The target is a bacterial VRR-NUC domain-containing protein.

Target sequence: MRESKLERDLVKAIRERGGKCWKWVSPGTAGVPDRLCFLPGGRLVIVEMKAPGEQPRPLQLKRHRELQDLGFEVRVIDSEAGIHEI

Starting antibody Fv (each chain numbered sequentially; H: marks heavy, L: light, and target residues have no prefix): VH: QVQLVQSGAEVKKPGSSVKVSCKASGGTSRIYAISWVRQAPGQGLEYLGEVYMNNYSTNYNKKFKGRVTITADKSTSTAYMELSSLRSEDTAVYYCARRDTGDSDDSSGFQYWGQGTMVTVSS VL: DVVMTQSPLSLPVTLGQPASISCRSSQSFLFDDDDPYLNWFQQRPGQSPRRLIYKVSNRASGVPDRFSGSGSGTDFTLKISRVEAEDVGVYYCMQTVLITYTFGQGTKLEIK

Folding the sequences together gives this model.
Amino acid sequence: MRESKLERDLVKAIRERGGKCWKWVSPGTAGVPDRLCFLPGGRLVIVEMKAPGEQPRPLQLKRHRELQDLGFEVRVIDSEAGIHEI
Amino acid sequence: QVQLVQSGAEVKKPGSSVKVSCKASGGTSRIYAISWVRQAPGQGLEYLGEVYMNNYSTNYNKKFKGRVTITADKSTSTAYMELSSLRSEDTAVYYCARRDTGDSDDSSGFQYWGQGTMVTVSS
Amino acid sequence: DVVMTQSPLSLPVTLGQPASISCRSSQSFLFDDDDPYLNWFQQRPGQSPRRLIYKVSNRASGVPDRFSGSGSGTDFTLKISRVEAEDVGVYYCMQTVLITYTFGQGTKLEIK
Repeated sequence: MRESKLERDLVKAIRERGGKCWKWVSPGTAGVPDRLCFLPGGRLVIVEMKAPGEQPRPLQLKRHRELQDLGFEVRVIDSEAGIHEI
Repeated sequence: QVQLVQSGAEVKKPGSSVKVSCKASGGTSRIYAISWVRQAPGQGLEYLGEVYMNNYSTNYNKKFKGRVTITADKSTSTAYMELSSLRSEDTAVYYCARRDTGDSDDSSGFQYWGQGTMVTVSS
Repeated sequence: DVVMTQSPLSLPVTLGQPASISCRSSQSFLFDDDDPYLNWFQQRPGQSPRRLIYKVSNRASGVPDRFSGSGSGTDFTLKISRVEAEDVGVYYCMQTVLITYTFGQGTKLEIK
């Protein structure tokens, strides 16, 4: 399964739930996750996309920890099952 | 003053499961995680995973993939660690520890530790 | 996973003499300007771990000033300027920078 297909499937799944799944680009901060998923009810899920079995790079793991420590929900998604668990 | 109180010692047979509780009291951080660490007799410390008490997000040590489940109930400030398919090498003291985050000037965490729970796995 | 390697694993020390424990990581923690979450713990016999140092060099509350930490990148050190009888126990470094968090193997400090 390719990462790009998983990312497209994520965007579609979030939209079907009434949400917005926007690409996160931060020119001044390296290693931020791939997507910001805004869901009805004020829920924000920050998503790192990976091909099956791949793991985040060290800087990405540091960013995930920083965001979780601020109280945000962060997910690493490498499968269709991971998309449906959001 | 933060305190972490764990459930009592357990003796289990191989193949069964154990669930250890950790009740947190005190402290002022709005965002914190409860982490689980174990120590086999005469051995070092090993991280198992954690749960964030505000939103129940979890992180796990991949070594324990599929065998460890960490949950929480923020209404009682209690975290739980369940280890399934127990083996004799899972015999250890299981600690919970608190990581204050968010509003803390110290986000490294692990300032506060529970008293430990001895889990013995024997046939 | 990040492997934390402590040296020495056994450290006999004469009372009043200095002690030094090394901790090396398998990955560098040079990401930002801030000191990494590299921590040191003391475990006295029969007790839960107690945090001594956080973020490389900051002493936790109630920790005597004879304990100090230093280092960067992959190399970190805990020093005790004058060892006292109450310092007997096992000392662990721990990184809480990258999930999965990992401890060093421990260094057993003994008097004599």

Every structure and every change in binding described here comes from computation, not measurement.

Is binding impaired by H:S57Q?

Prediction: Not at all; it is enhanced. The serine in CDR-H2 only grazes target E73. The longer glutamine lies against Q68 and hydrogen-bonds to both that residue and the backbone of F72, so its extra reach probably explains the gain. This mutant becomes the baseline.

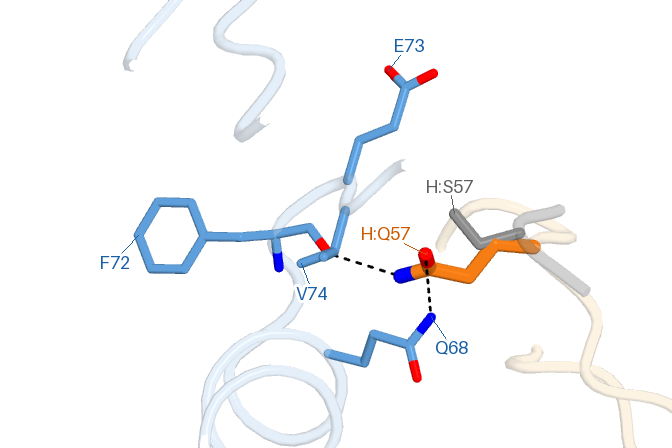
H:S57Q, with the old side chain in gray, the new one in orange, and target Q68, F72, E73 and V74 in blue. Throughout, dashed lines are the polar contacts of just the one model drawn; some don't hold up in repeat predictions, and the text doesn't count them.

True or false: with L:Q27P, L:T96N and L:Y101L, the antibody no longer binds as well as the baseline.

Prediction: False; it binds about as well. Proline in CDR-L1 keeps the glutamine's contact with P58. In CDR-L3, L:N96 still hydrogen-bonds to R65, but L:L101 gives up most of the tyrosine's packing there. R65 also loses L:Y37 and H:S107 while gaining H:E50, H:Y52 and L:I99 as partners, an exchange that seems to even out. The baseline stays.

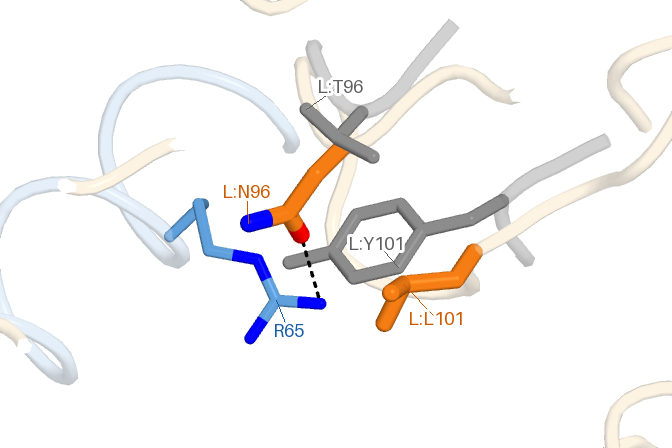
L:T96N and L:Y101L beside target R65.

Frankly, are H:Y52K, L:T96D and L:I99L bad news for binding?

Prediction: Yes, binding suffers. Lysine in CDR-H2 still meets Q68 but loses the tyrosine's packing and hydrogen bond with D69, and nearby H:Q57 loses its bonds to Q68 and F72. These losses may outweigh the new salt bridge from L:D96 to R65. L:L99, like the isoleucine before it, hardly reaches the target.

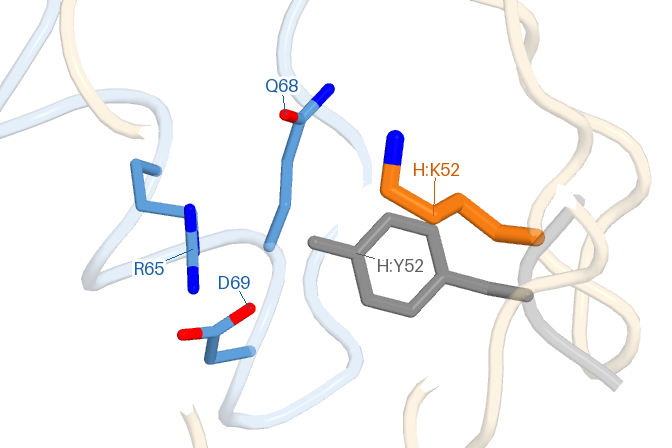
H:Y52K with target R65, Q68 and D69.

Statement: H:Y52K, H:S107W and L:D32L would impair recognition of the target. True?

Prediction: True, recognition would be severely impaired. The mutant cannot be placed reliably on the target, so its contacts are unknown. In the baseline, H:Y52 bonds to D69, the backbone of H:S107 in CDR-H3 bonds to R65, and L:D32 in CDR-L1 forms salt bridges with K62 and R63. Leucine cannot pair with those charges, but any of the three substitutions could contribute.

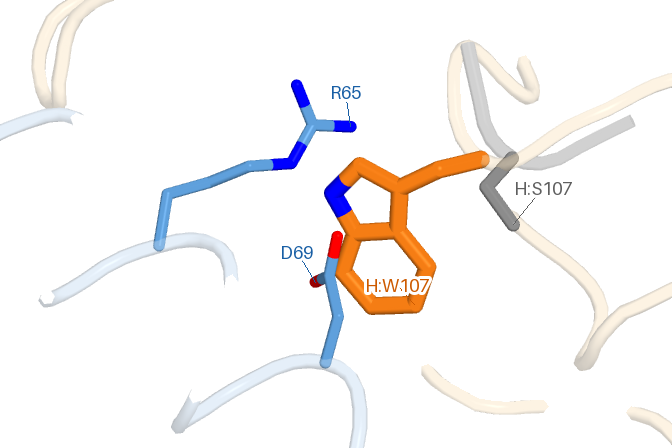
H:S107W laid onto the baseline's pose, with target R65 and D69.

Is binding impaired by H:Q57S, L:F31Y and L:Y37I?

Prediction: Yes, it is impaired. Returning to serine removes the hydrogen bonds to Q68 and F72, probably undoing the earlier gain. In CDR-L1, L:Y31 keeps the phenylalanine's contacts with L59 and K62 but loses P58, while L:I37 still rests against R65. Their share of the decline is unclear.

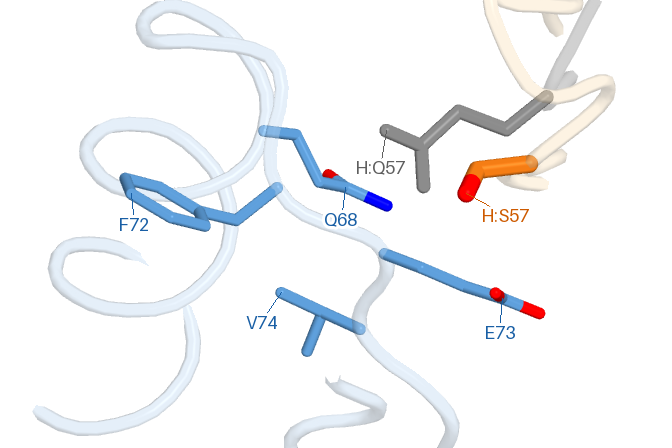
H:Q57S with target Q68, F72, E73 and V74.

True or false: with H:I31M, H:S107E and L:Y101F, binding falls short of the baseline.

Prediction: False; the antibody now binds better. The substituted sites do little to explain why. Methionine in CDR-H1 touches L70 more lightly than isoleucine, H:E107 loses the backbone bond to R65, and L:F101 meets R65 as tyrosine does. New packing of L:I99 against H64 and R65 may help. All three substitutions enter the baseline, with none singled out as the cause.

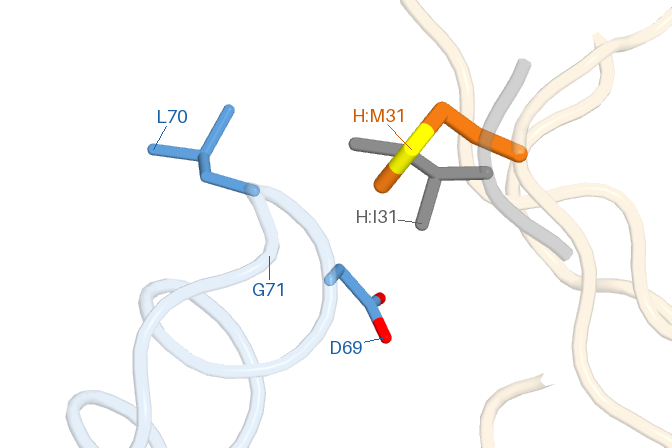
H:I31M near target D69, L70 and G71.

Do H:M31L, H:G109I and L:V97A spell trouble for binding?

Prediction: Yes, binding suffers. Leucine skims D69, L70 and G71 much as methionine does, and H:109 in CDR-H3 makes no lasting contact either way. Alanine in CDR-L3 loses the valine's packing against K62, and R65 trades L:Y37 and L:T96 for heavy-chain partners. Either change could matter.

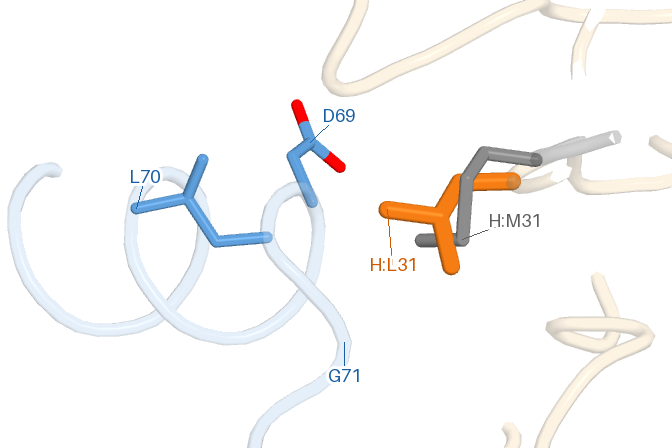
H:M31L near target D69, L70 and G71.

Statement: L:V97A alone would impair recognition. True?

Prediction: True, recognition would be impaired. Valine's branched side chain sits against K62, whereas alanine only brushes L61, K62 and R65. Lysine has a long hydrocarbon stem, and covering it appears to be worthwhile. L:D34 gains a salt bridge to K62, but also comes close to the like-charged E66.

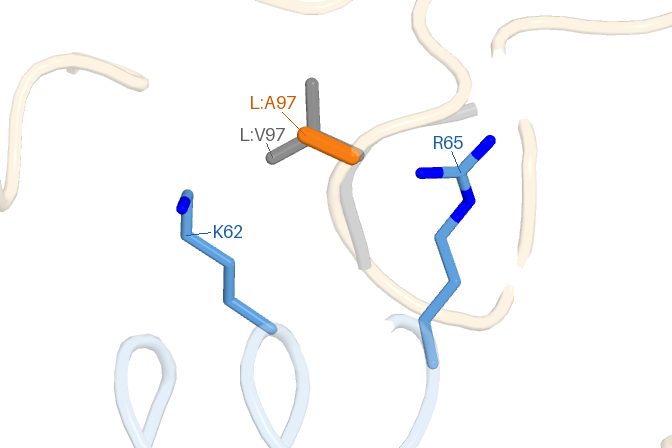
L:V97A beside target K62 and R65.

Is binding impaired by L:I99T?

Prediction: No, it is preserved. Threonine, branched like isoleucine but smaller and more polar, keeps this CDR-L3 position against R65 and lets go of H64. Meanwhile, H:N54 gains a hydrogen bond to the G71 backbone. The H64 contact seems dispensable, or at least replaceable. The baseline keeps isoleucine.

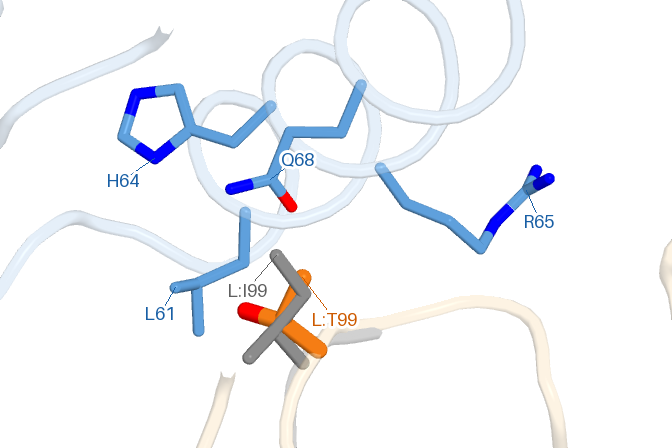
L:I99T with target L61, H64, R65 and Q68.

True or false: with H:R99N, L:F31Y and L:Y37W, the antibody no longer matches the baseline.

Prediction: True, it binds far less well. Asparagine in CDR-H3 loses the arginine's salt bridge to D69 and finds no steady partner. L:Y31 retains P58, L59 and K62, but the bulkier L:W37 loses most of the contact with R65. The missing charge pair is a likely cause, though this mutant does not isolate it.

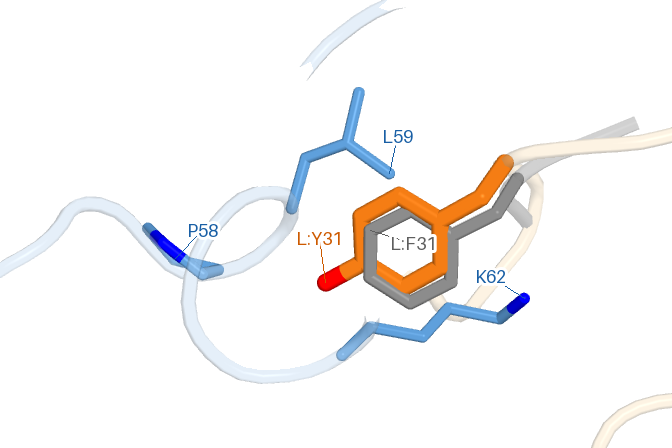
L:F31Y with target P58, L59 and K62.

Plainly put, are H:M31Y, H:N59S and L:Q27F bad news for binding?

Prediction: Yes, binding suffers badly. Serine in CDR-H2 appears too short to keep the asparagine's hydrogen bond to Q68, and L:I99 comes away from H64 and R65. H:Y31 makes firmer contact with G71 than methionine, and L:F27 still meets P58, yet neither ring rescues the combination.

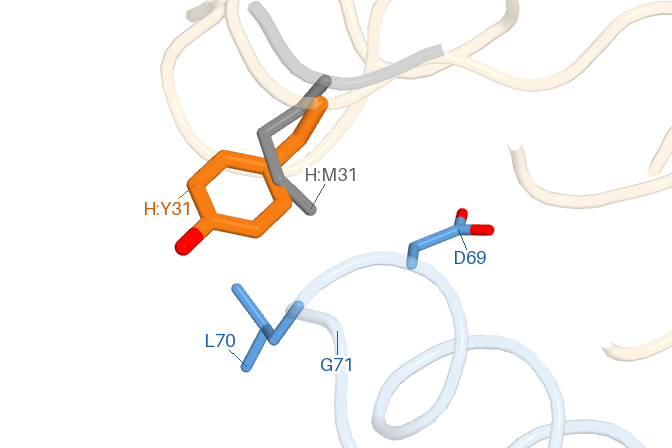
H:M31Y near target D69, L70 and G71.

Statement: H:Y52Q would impair recognition of the target. True?

Prediction: True, recognition would weaken. Glutamine keeps a hydrogen bond to D69 but loses the ring's packing against Q68 and D69, and L:I99 slips off H64. This suggests that the tyrosine's broad surface matters alongside its hydroxyl, which also fits both mutants carrying lysine here.

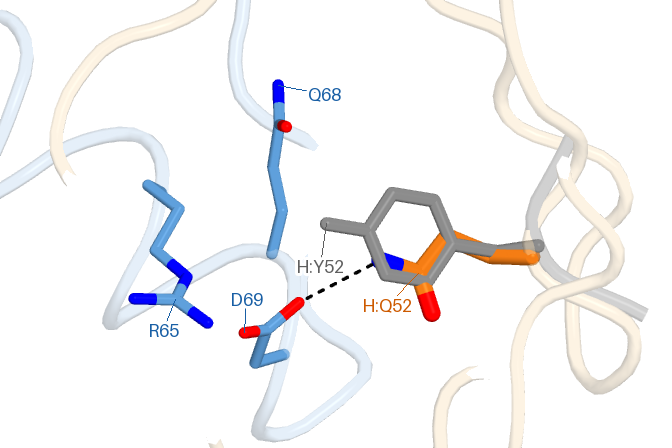
H:Y52Q with target R65, Q68 and D69.

Is binding impaired by L:D33Y?

Prediction: No, it is essentially unchanged. Neither aspartate nor tyrosine at this CDR-L1 position holds a contact with the target, which probably explains why so different a side chain is tolerated. A backbone hydrogen bond appears between H:G102 and D69 without clear benefit. The substitution is not kept.

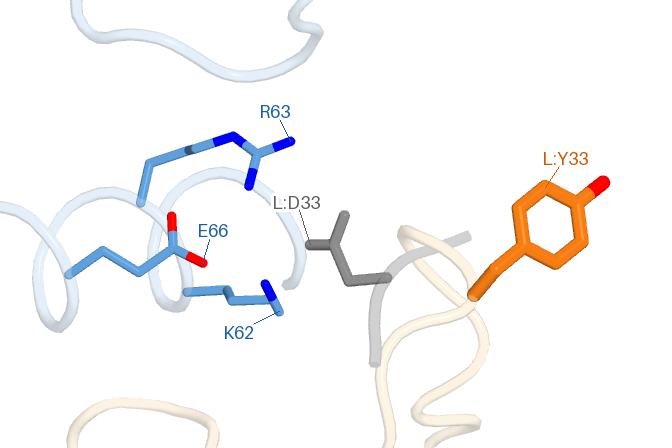
L:D33Y with target K62, R63 and E66.

True or false: with H:S108Q, L:F31W and L:D33Q, the antibody binds less well than the baseline.

Prediction: False; it binds better. H:108 in CDR-H3 and L:33 have no stable target partner before or after. Tryptophan lies against P58, L59 and K62, as phenylalanine does, and its larger ring may cover them more fully, though this mutant alone cannot assign the credit. All three substitutions join the baseline.

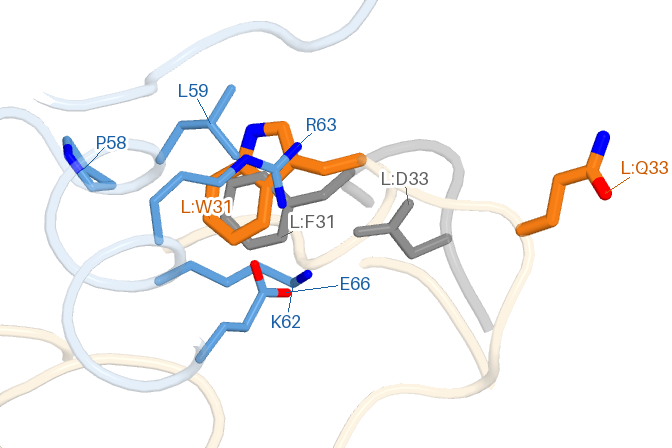
L:F31W and L:D33Q with target P58, L59, K62, R63 and E66.

Is L:W31P bad news for binding?

Prediction: Yes, binding drops sharply. Proline loses the packing against P58, L59 and K62, and its constrained backbone may also reshape CDR-L1. The disturbance extends to R65, which leaves L:Y37, L:T96 and L:V97 for H:E50 and H:Y52, ending up near the positive charge of H:R99.

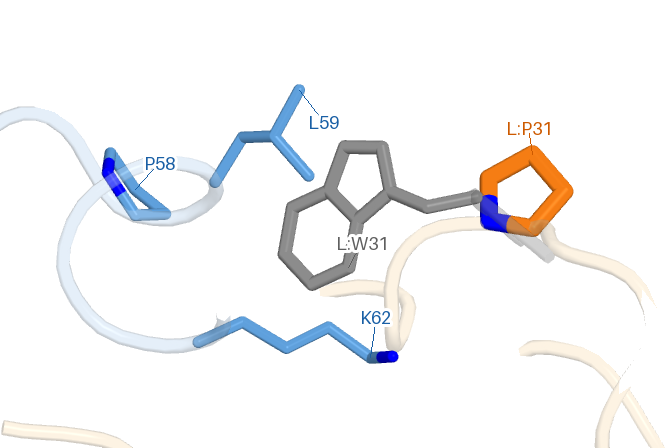
L:W31P with target P58, L59 and K62.

Statement: L:W31F would impair recognition. True?

Prediction: True, recognition would be impaired. Phenylalanine touches the same three target residues, so the difference plausibly lies in how much surface the ring covers. H:R99 also ends up near the like-charged R65. Because H:Q108 and L:Q33 remain in place, this reversal shows that tryptophan itself contributes to the predicted gain.

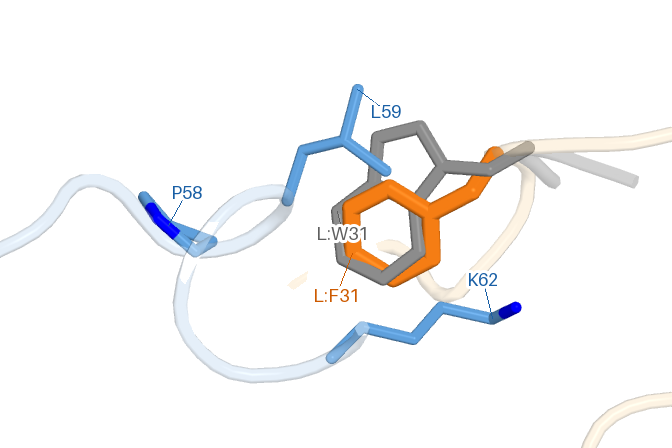
L:W31F with target P58, L59 and K62.

Is binding impaired by H:R99Q?

Prediction: Yes, greatly. Neutral glutamine trades the salt bridge to D69 for a hydrogen bond to R65, which again leaves L:Y37, L:T96 and L:V97 for H:E50 and H:Y52. Together with the asparagine mutant, this suggests that D69 needs a positive partner here and that a polar amide is not enough.

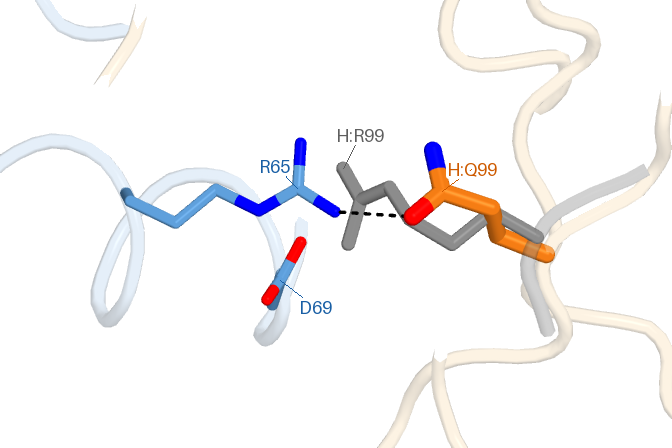
H:R99Q beside target R65 and D69.

True or false: with H:N59T, L:Y37L and L:I99E, the antibody no longer binds as well as the baseline.

Prediction: True, it binds much less well. Threonine rests against R65 instead of bonding to Q68, and H:Q57 loses its bonds to Q68 and F72. Leucine drops the tyrosine's contact with R65, while glutamate replaces the packing against H64 and R65 with a backbone hydrogen bond to R65. The damage may come from several of these losses.

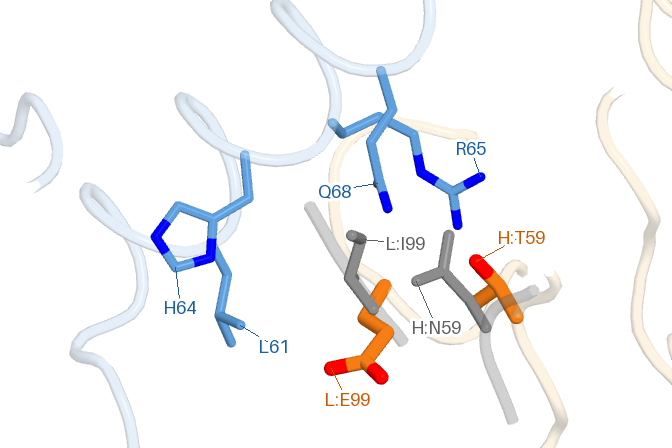
L:I99E and H:N59T with target L61, H64, R65 and Q68.

Which design comes out best overall?

It is the one carrying H:I31M, H:S57Q, H:S107E, H:S108Q, L:F31W, L:D33Q and L:Y101F. It is predicted to bind far better than the starting antibody, with moderate confidence in the modelled interface.

Final sequence: VH: QVQLVQSGAEVKKPGSSVKVSCKASGGTSRMYAISWVRQAPGQGLEYLGEVYMNNYQTNYNKKFKGRVTITADKSTSTAYMELSSLRSEDTAVYYCARRDTGDSDDEQGFQYWGQGTMVTVSS VL: DVVMTQSPLSLPVTLGQPASISCRSSQSFLWDQDDPYLNWFQQRPGQSPRRLIYKVSNRASGVPDRFSGSGSGTDFTLKISRVEAEDVGVYYCMQTVLITFTFGQGTKLEIK

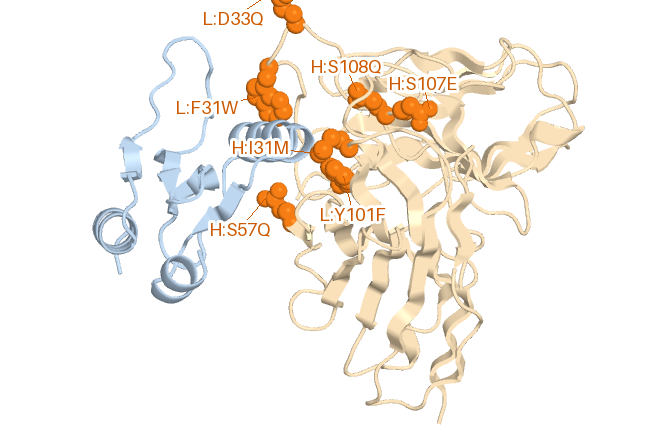
The final complex, with the target in pale blue, the antibody in pale orange, and side chains that differ from the start as orange spheres.

What does this target want from a binder?

Along the helical surface formed by P58, L59, L61 and K62, the predictions favor nonpolar coverage: a large aromatic at L:31, with tryptophan ahead of phenylalanine, and valine over alanine at L:97. L:L98 adds packing, and acidic L:D32 pairs with K62 and R63. In the best design, R65 sits against L:Y37, L:I99 and L:F101 and bonds to the CDR-L3 backbone.

Around Q68 and D69, they favor specific polar partners: arginine at H:99 for the salt bridge, tyrosine at H:52 for both packing and a hydrogen bond, and glutamine at H:57 to reach Q68 and the nearby target backbone. H:N59, L:D32 and L:Y37 also look worth keeping, although they change only in mutants with several substitutions.

The predictions leave room for variety at L:33 and for threonine at L:99. They argue against neutralizing H:R99, removing the ring at H:52 or L:31, and shortening H:Q57 or L:V97, even when new hydrogen bonds or salt bridges appear elsewhere.